# A nanobody at the strand face of a carboxypeptidase regulatory-like domain

A tyrosine stood out on the strands of this binding site, offering an aromatic ring and a hydroxyl group beside a stretch of valine, isoleucine and methionine side chains. It belonged to the target, a carboxypeptidase regulatory-like domain-containing protein from a Planctomycetaceae bacterium, and the binder was a nanobody (VHH). All structures and effects on binding described here were computed rather than measured, and may be mistaken.

Target sequence: MRTLRFLSLTLLTLSLGGCGGGPNDSVTVAPVSGVVKLDGSPLPDAVITFYPEKGPTGIGMGDSSGAFIVKTNGQKGAPVGKCKVTVVAANQAGEVPEMDGNEAEYAKKTRLNAKYSSPETTDLIIDVTAEGNQNLQLDLDT

Starting nanobody: QVQLVETGGGLVQPGGSLRLSCTASGFDLVVYVTTWYRQAPGKQRELVAVINPFDNKKNYTDSVRGRFTISRDNTKNMVYLQMNSLKPEDTAVYYCNVYTFNSWGQGTQVTVSS

Here is the predicted structure of the unmutated complex.
Amino acid sequence: MRTLRFLSLTLLTLSLGGCGGGPNDSVTVAPVSGVVKLDGSPLPDAVITFYPEKGPTGIGMGDSSGAFIVKTNGQKGAPVGKCKVTVVAANQAGEVPEMDGNEAEYAKKTRLNAKYSSPETTDLIIDVTAEGNQNLQLDLDT
Amino acid sequence: QVQLVETGGGLVQPGGSLRLSCTASGFDLVVYVTTWYRQAPGKQRELVAVINPFDNKKNYTDSVRGRFTISRDNTKNMVYLQMNSLKPEDTAVYYCNVYTFNSWGQGTQVTVSS
């Protein structure tokens, strides 16, 4: 009977030692929410993506008022740490862009500055704290 | 000319399923952030689902989470919306969109009615 309890303790330690085998999608998140504006006006229905240095992206889905709440792997929050932030939005009302299949040419004709569309070009850097960043205001340019 | 085409809508009973497809002419759809929107009569257009091609992460509006799945097939240049456990509240015209081109298709009608 005492040997079974030692085996149970060994199983407990095996569980502790083996539990670290989860996917690289494991991440510490903190609450992140805010509003997106373009030239001082709410930008409705935007997709806001938080790219951490390591691990999964957080994605916010903006509403008609430009308000968003970030989720990461279905959990409320963005990855803690330094994130590059991209913003994309459909329905940039105005002149219909000329389209020839060239992504760079199309990006020049959108109202939202193309720099926000890629983690390689965005200048939006948010340091997500362990307490979170609620009430963010993302002030974007054309 | 770049066009987006939505297909797969129809009339279905509550609790039923539909699979919507989005394709494009003139560019590779599956390498862009792709979204599904819907618009019910007399309502504002709303985001439904998003897929990020860079890490294949997805997000959904809360009313469809657990029922709808966005996905892509790179070999067919298609993005899908699998809609399960459909409710009358899901009745709308559904549109796919690609943020880079700011392009809209005609949409596909989904009607959920007993």

Residues are numbered sequentially along each chain, not by an antibody scheme. At the start, the binder's second complementarity-determining region (CDR2) lay across target Val47, Tyr51, Thr57, Ile59 and Met61. Its framework reached target residues including Asp45, Lys71 and Ala90, while CDR3 met others such as Val88, Tyr106 and Ser117. Each trial made one change to the parent, the best design up to that point, and was judged against it.

## 1. p.Tyr32Lys

Binder Tyr32, in CDR1, had no stable contact with the target when it was replaced by lysine. The change was predicted to diminish binding greatly, and the starting design remained the parent. The variant could not be placed reliably on the target. Direct contacts did not explain the loss, although the ring may have supported the binder's own loops.

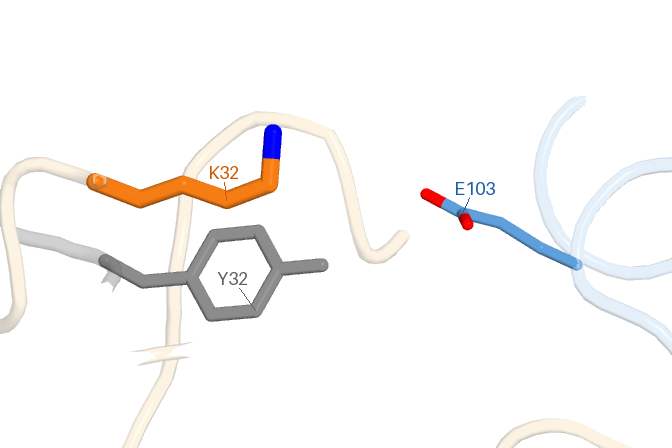
The p.Tyr32Lys change with target Glu103, showing the old side chain in gray, the new one in orange and the target in blue. Here and below, any dashes link polar atoms that lie close in one sampled model; the description keeps to bonds found in a majority of the models.

## 2. p.Thr100Phe

In CDR3, binder Thr100 had no lasting partner on the target, and this small polar residue was exchanged for phenylalanine. The change was predicted to boost binding and was carried forward.

The new ring only grazed target Arg111. Elsewhere, binder Val33 came to rest against target Val88, while binder Asn102 lost its hydrogen bond to the backbone of target Asn91. With so little direct contact, the benefit may have come from the way the loops settled around the larger residue.

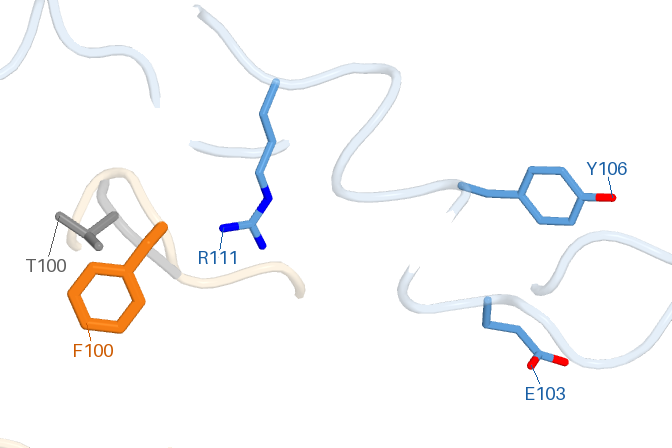
The p.Thr100Phe change with target Glu103, Tyr106 and Arg111.

## 3. p.Lys57Arg

Binder Lys57, in CDR2, formed a salt bridge with target Asp25, lay against Pro56 and hydrogen-bonded to Asn73. Arginine preserved its positive charge in a broader, flat group. It was predicted to diminish binding sharply, and lysine stayed.

Arginine retained the contacts with target Asp25 and Pro56 but not the bond to Asn73, and binder Tyr37 parted from target Ala90. Charge alone was apparently insufficient, and the wider guanidinium group may have fitted poorly between these target loops.

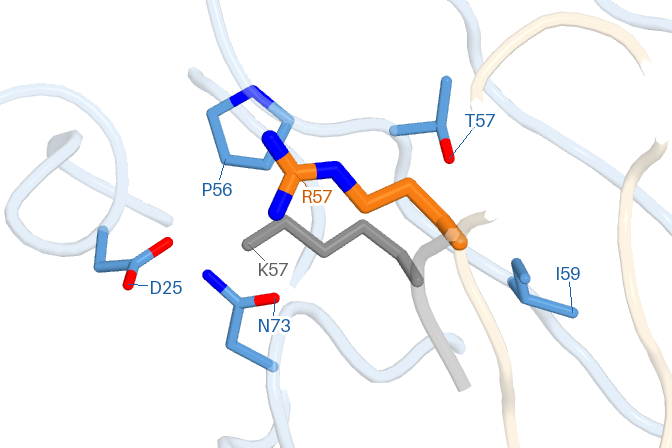
The p.Lys57Arg change with target Asp25, Pro56, Thr57, Ile59 and Asn73.

## 4. p.Phe101Tyr

This change added a hydroxyl to binder Phe101, a CDR3 residue that in the parent just brushed target Asn91. The tyrosine was predicted to diminish binding and was not kept. It made no persistent contact with the target. A hydroxyl can be costly if it loses water without finding a partner, but such sparse contacts left the cause uncertain.

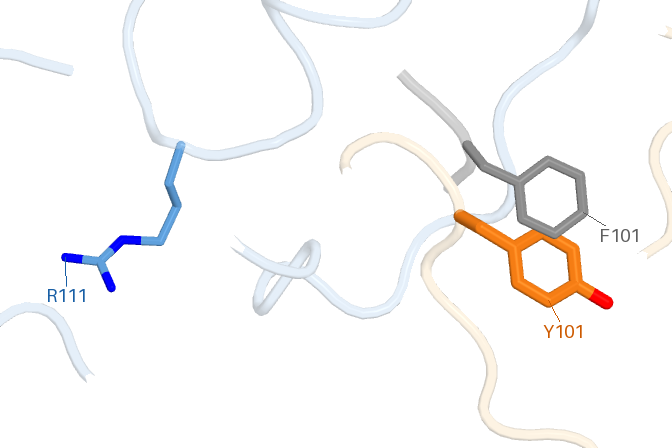
The p.Phe101Tyr change with target Arg111.

## 5. p.Phe54Leu

Leucine took the place of binder Phe54, the CDR2 ring that rested against target Tyr51. Binding was predicted to diminish greatly, so the parent stood. No dependable arrangement of the complex emerged. Leucine is hydrophobic but branched, and it probably could not reproduce the broad, flat surface that phenylalanine offered to the target's tyrosine.

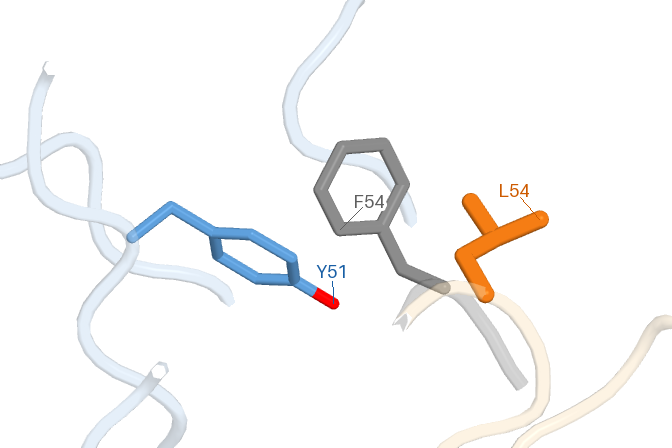
The p.Phe54Leu variant laid onto the parent's pose, with target Tyr51.

## 6. p.Thr35Tyr

Binder Thr35, in CDR1, made only glancing contact with target Val47 and was enlarged to tyrosine. This was predicted to diminish binding severely, and threonine was retained. The variant had no well-defined position on the target. The light contact of threonine need not have meant spare room, and a phenol ring may have crowded the interface or the binder itself.

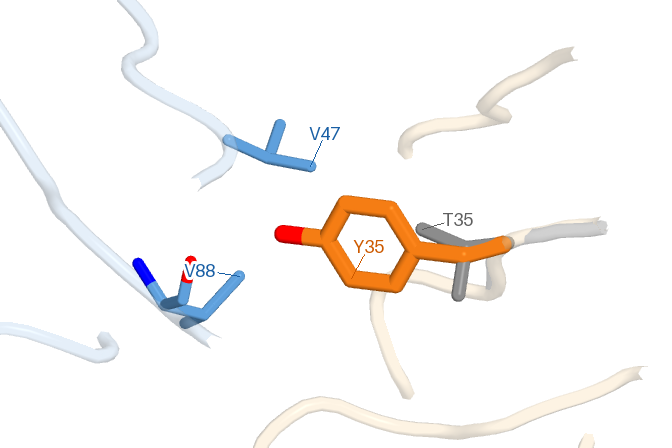
The p.Thr35Tyr variant laid onto the parent's pose, with target Val47 and Val88.

## 7. p.Asn59Phe

Binder Asn59, in CDR2, hydrogen-bonded to the backbone of target Ile59 and nestled against that residue and Met61. Phenylalanine in its place was predicted to diminish binding greatly and was discarded. How this variant would sit on the target was unresolved. Although the neighboring target side chains were hydrophobic, the ring could not replace the amide's bond to the backbone and may also have been too large.

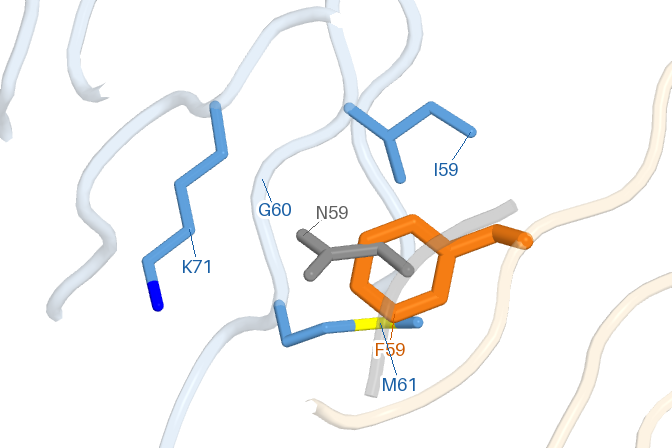
The p.Asn59Phe change with target Ile59, Gly60, Met61 and Lys71.

## 8. p.Val33Leu

In CDR1, binder Val33 leaned on target Val88, and leucine lengthened it by one carbon. The longer side chain was predicted to boost binding, and this variant became the parent.

Leu33 lay against target Val47 instead, and binder Phe54 gained contact with target Thr57. The extra reach probably let an aliphatic side chain fit the hydrophobic strand face more closely, perhaps helping CDR2 to settle as well.

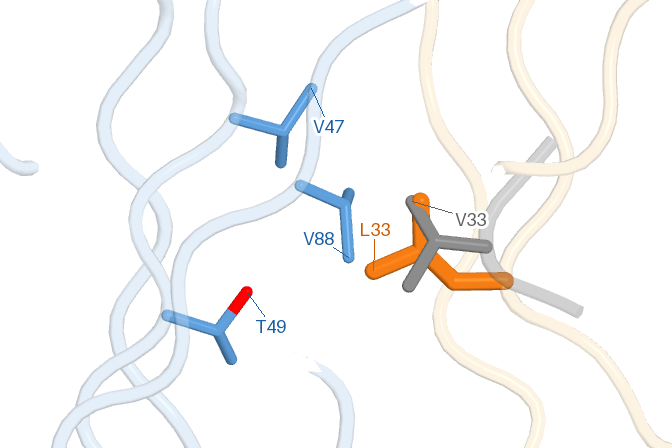
The p.Val33Leu change with target Val47, Thr49 and Val88.

## 9. p.Lys57Tyr

In the new parent, binder Lys57 touched target Pro56 and hydrogen-bonded to Asn73. Its replacement by tyrosine was predicted to diminish binding steeply and was not adopted.

The tyrosine pressed against target Ile59, Thr72 and Asn73 and bonded to the backbone of Asn73 and Gly74. The binder shifted, however, with its Val50 reaching target Ile59 and its Phe54 leaving target Thr57. As with arginine, bulk seemed the likely difficulty, and the new local contacts may have come at the expense of the overall fit.

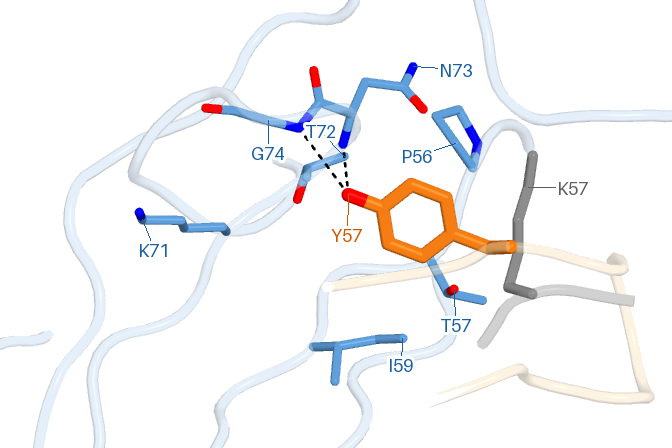
The p.Lys57Tyr change with target residues including Pro56, Ile59, Thr72, Asn73 and Gly74.

## 10. p.Asn59Tyr

Tyrosine was next placed at binder Asn59, which bonded to the backbone of target Ile59 and touched Ile59 and Met61. The change was predicted to diminish binding greatly, leaving the parent in place.

The ring still met target Ile59 and its residue hydrogen-bonded to Thr57, but the backbone bond and the Met61 contact were gone. The binder moved, bringing its Leu33, Gln44 and Phe54 against target Val88, Ser64 and Ser118, respectively. Meanwhile binder Val50 left target Met61, and binder Asn52 and Phe54 lost their interactions with target Thr57. An aromatic ring here seemed to push CDR2 out of register.

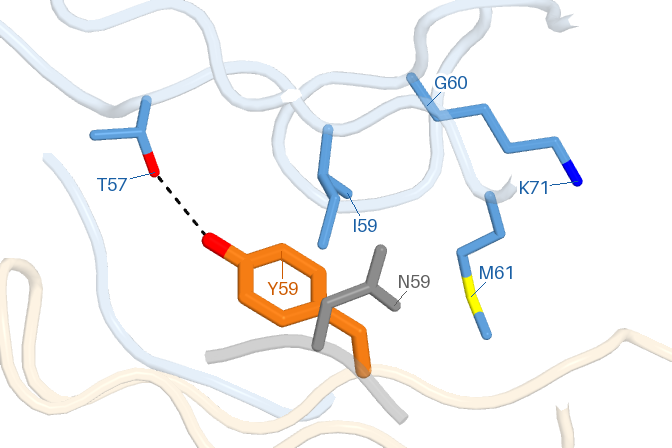
The p.Asn59Tyr change with target Thr57, Ile59, Gly60, Met61 and Lys71.

## 11. p.Lys58Asp

Aspartate reversed the charge of binder Lys58, a CDR2 residue that only skimmed target Ile59. Predicted binding was essentially unchanged, and the parent kept its lysine. Aspartate made the same marginal contact, which suggested that neither the charge nor the length of this side chain mattered much to the interface.

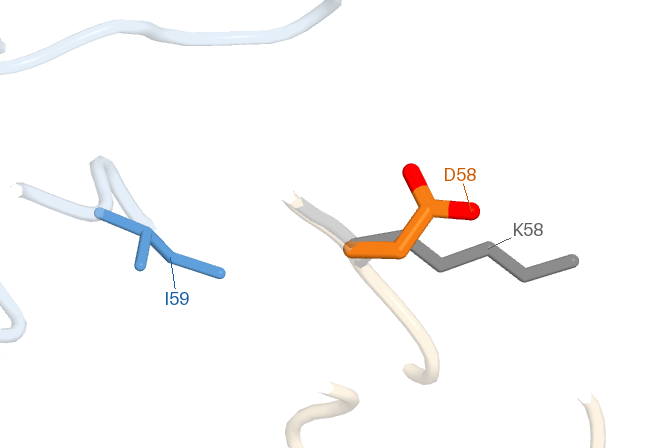
The p.Lys58Asp change with target Ile59.

## 12. p.Asn52Leu

Binder Asn52, in CDR2, hydrogen-bonded to target Tyr51 and Thr57. Leucine, similar in shape but nonpolar, was predicted to diminish binding and was set aside.

It made nonpolar contact with target Thr49, Thr57 and Ile59 in place of those bonds. Binder Phe54 also came away from target Tyr51 and Thr57, and binder Asp55 lost its bond to the backbone of target Thr57. The amide had probably held the loop where its neighbors could engage.

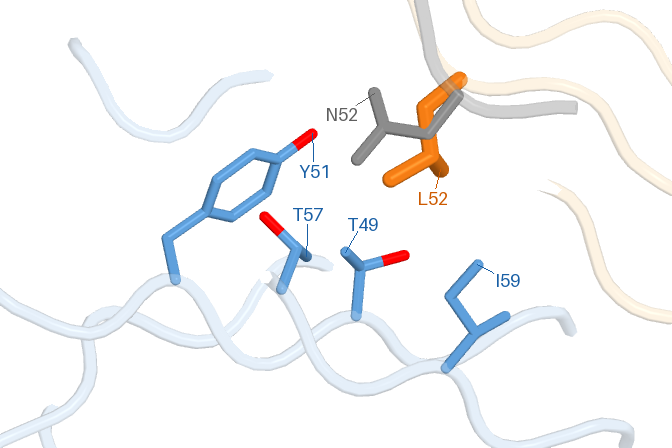
The p.Asn52Leu change with target Thr49, Tyr51, Thr57 and Ile59.

## 13. p.Asn52Met

The same binder asparagine, with its bonds to target Tyr51 and Thr57, was then replaced by the longer, more flexible methionine. Binding was predicted to diminish sharply, and asparagine again remained.

Methionine lay against target Thr49 and Ile59, and binder Leu33 gained contact with target Val88. Binder Phe54 and Asp55 suffered the same losses as with leucine. Together, the two variants suggested that hydrophobic contact here could not compensate for a disrupted polar network.

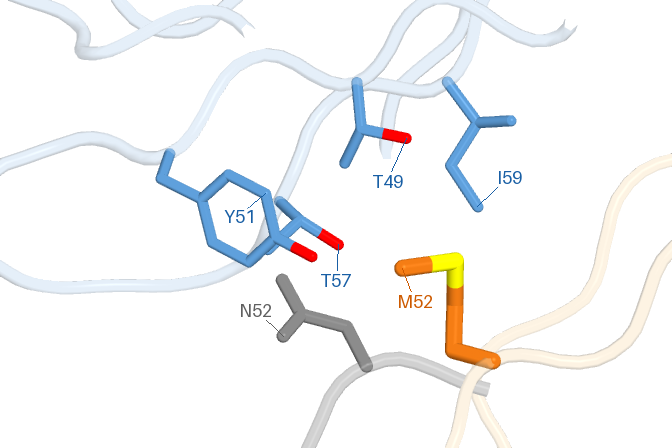
The p.Asn52Met change with target Thr49, Tyr51, Thr57 and Ile59.

## 14. p.Asp55Gln

Binder Asp55, in CDR2, sat against target Thr57 and hydrogen-bonded to both its side chain and its backbone. Glutamine removed the charge and added length. This change was predicted to diminish binding greatly and was not retained.

Glutamine bonded to the backbone of target Gly55 and Thr57 but no longer to the threonine's side chain, and binder Asn52 also lost its bond to that residue. The short carboxylate probably matched the spacing of the threonine's hydroxyl and backbone better than the longer amide did.

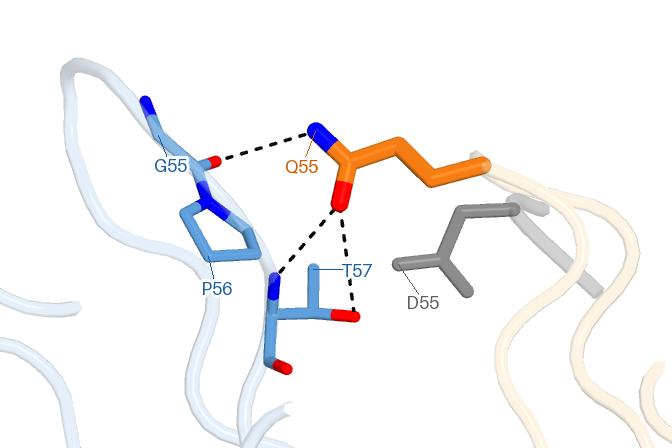
The p.Asp55Gln change with target Gly55, Pro56 and Thr57.

## 15. p.Thr35Asp

Aspartate introduced a negative charge at binder Thr35, which lightly touched target Val47. It was predicted to diminish binding severely, so threonine stayed. No trustworthy placement of the binder was found. Unlike tyrosine, aspartate added little bulk, and its likelier cost was stripping water from a carboxylate beside a hydrophobic surface. Either replacement might also have disturbed the binder's own strand.

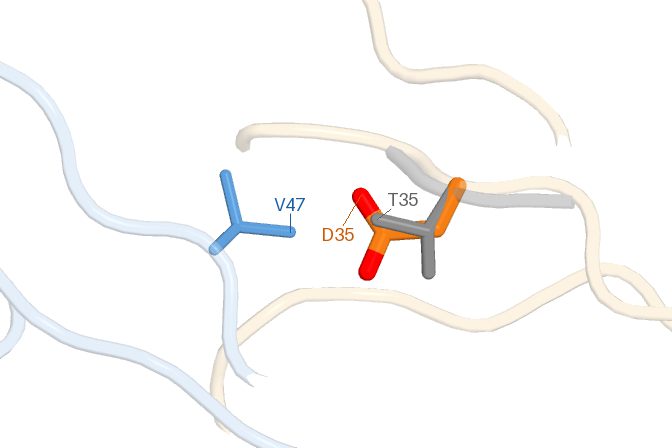
The p.Thr35Asp variant laid onto the parent's pose, with target Val47.

## 16. p.Leu33Gly

Binder Leu33 rested on target Val47, and glycine removed its side chain altogether. The removal was predicted to diminish binding greatly, and leucine was kept. The geometry of the complex became uncertain. Lost hydrophobic contact, perhaps with a looser CDR1 backbone, would fit the predicted preference here for leucine over both valine and glycine.

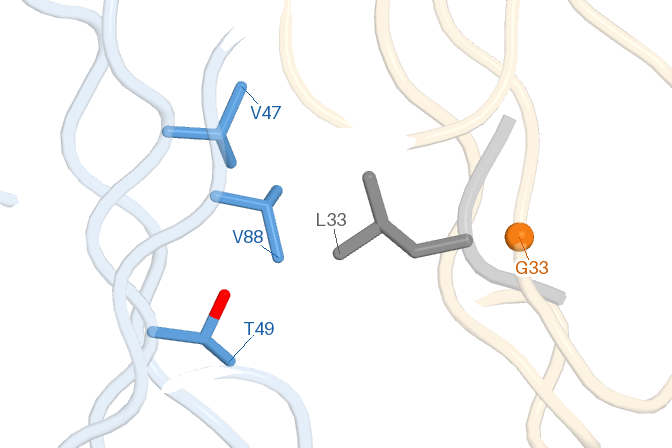
The p.Leu33Gly variant laid onto the parent's pose, with target Val47, Thr49 and Val88.

## 17. p.Lys57Asn

Binder Lys57, which met target Pro56 and bonded to Asn73, was shortened to neutral asparagine. Binding was predicted to stay about level, and the parent was unchanged.

Asparagine hydrogen-bonded to the backbone of target Thr57 and Asn73 and touched Ile59. A positive charge therefore appeared dispensable. Taken with arginine and tyrosine, this suggested that the position accepted a slender or compact polar side chain more readily than one with a large, flat end.

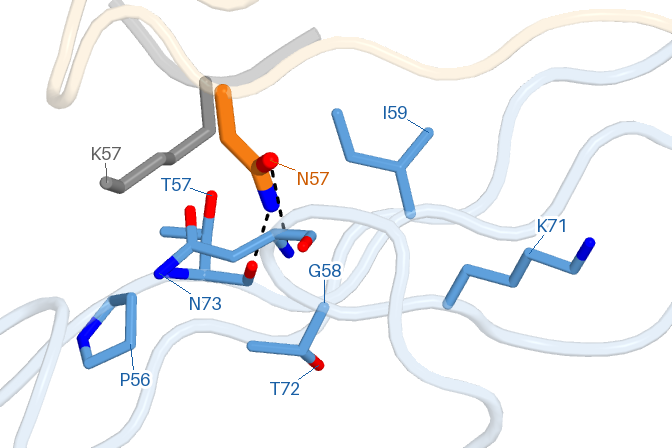
The p.Lys57Asn change with target residues including Pro56, Thr57, Ile59 and Asn73.

## 18. p.Asn59Ser

Serine offered a smaller polar group in place of binder Asn59, which bonded to the backbone of target Ile59 and lay against Ile59 and Met61. It was predicted to diminish binding steeply and was not carried forward.

Serine still touched target Ile59 but lost the backbone bond and the Met61 contact. Binder Asn52 and Phe54 lost their hold on target Thr57, although binder Tyr37 and Asn97 gained packing against target Asp45 and Ala90, respectively. Since smaller and larger residues alike fared badly, asparagine probably supplied the particular reach and bonding geometry that the target strand required.

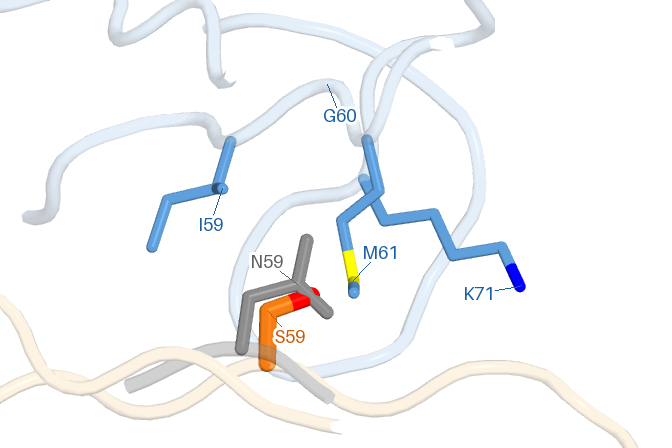
The p.Asn59Ser change with target Ile59, Gly60, Met61 and Lys71.

## The resulting design and the preferences of the site

The best design was p.Val33Leu + p.Thr100Phe, reached in trial 8. Together, its changes were predicted to boost binding greatly over the starting nanobody, and its interface was modelled with confidence.

Final nanobody: QVQLVETGGGLVQPGGSLRLSCTASGFDLVVYLTTWYRQAPGKQRELVAVINPFDNKKNYTDSVRGRFTISRDNTKNMVYLQMNSLKPEDTAVYYCNVYFFNSWGQGTQVTVSS

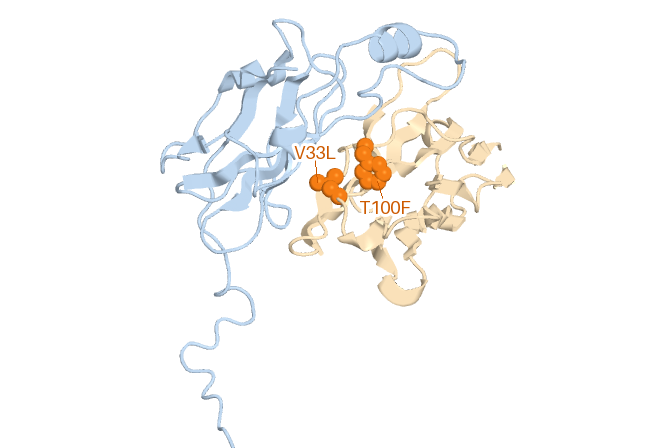
The whole final complex, with the target in pale blue, the binder in pale orange and the side chains of p.Val33Leu + p.Thr100Phe as orange spheres.

The predictions favored a binder whose CDR2 matched the target's polar groups closely. This meant asparagine at binder position 52 for target Tyr51 and Thr57, aspartate at 55 for target Thr57, and asparagine at 59 for the backbone of target Ile59, together with an aromatic ring at 54 against target Tyr51. Binder position 57 accepted lysine or asparagine, and position 58 tolerated a charge reversal.

Beyond that loop, the predictions favored leucine at binder position 33 against target Val47, the small, neutral threonine at 35, tyrosine at 32 and phenylalanine at 100 and 101, though direct contacts did little to explain these aromatic preferences. Binder Leu47 and Val50 covered target Val47 and Met61, and binder Asp62 paired with target Lys71, but these positions were never varied.

The predictions disfavored bulky replacements at binder positions 35, 57 and 59, a negative charge at 35, nonpolar residues at 52, a longer, neutral side chain at 55, and smaller ones at 33, 54 and 59. Above all, they favored preserving the CDR2 hydrogen bonds around target Tyr51, Thr57 and Ile59 over gaining new contacts at their expense.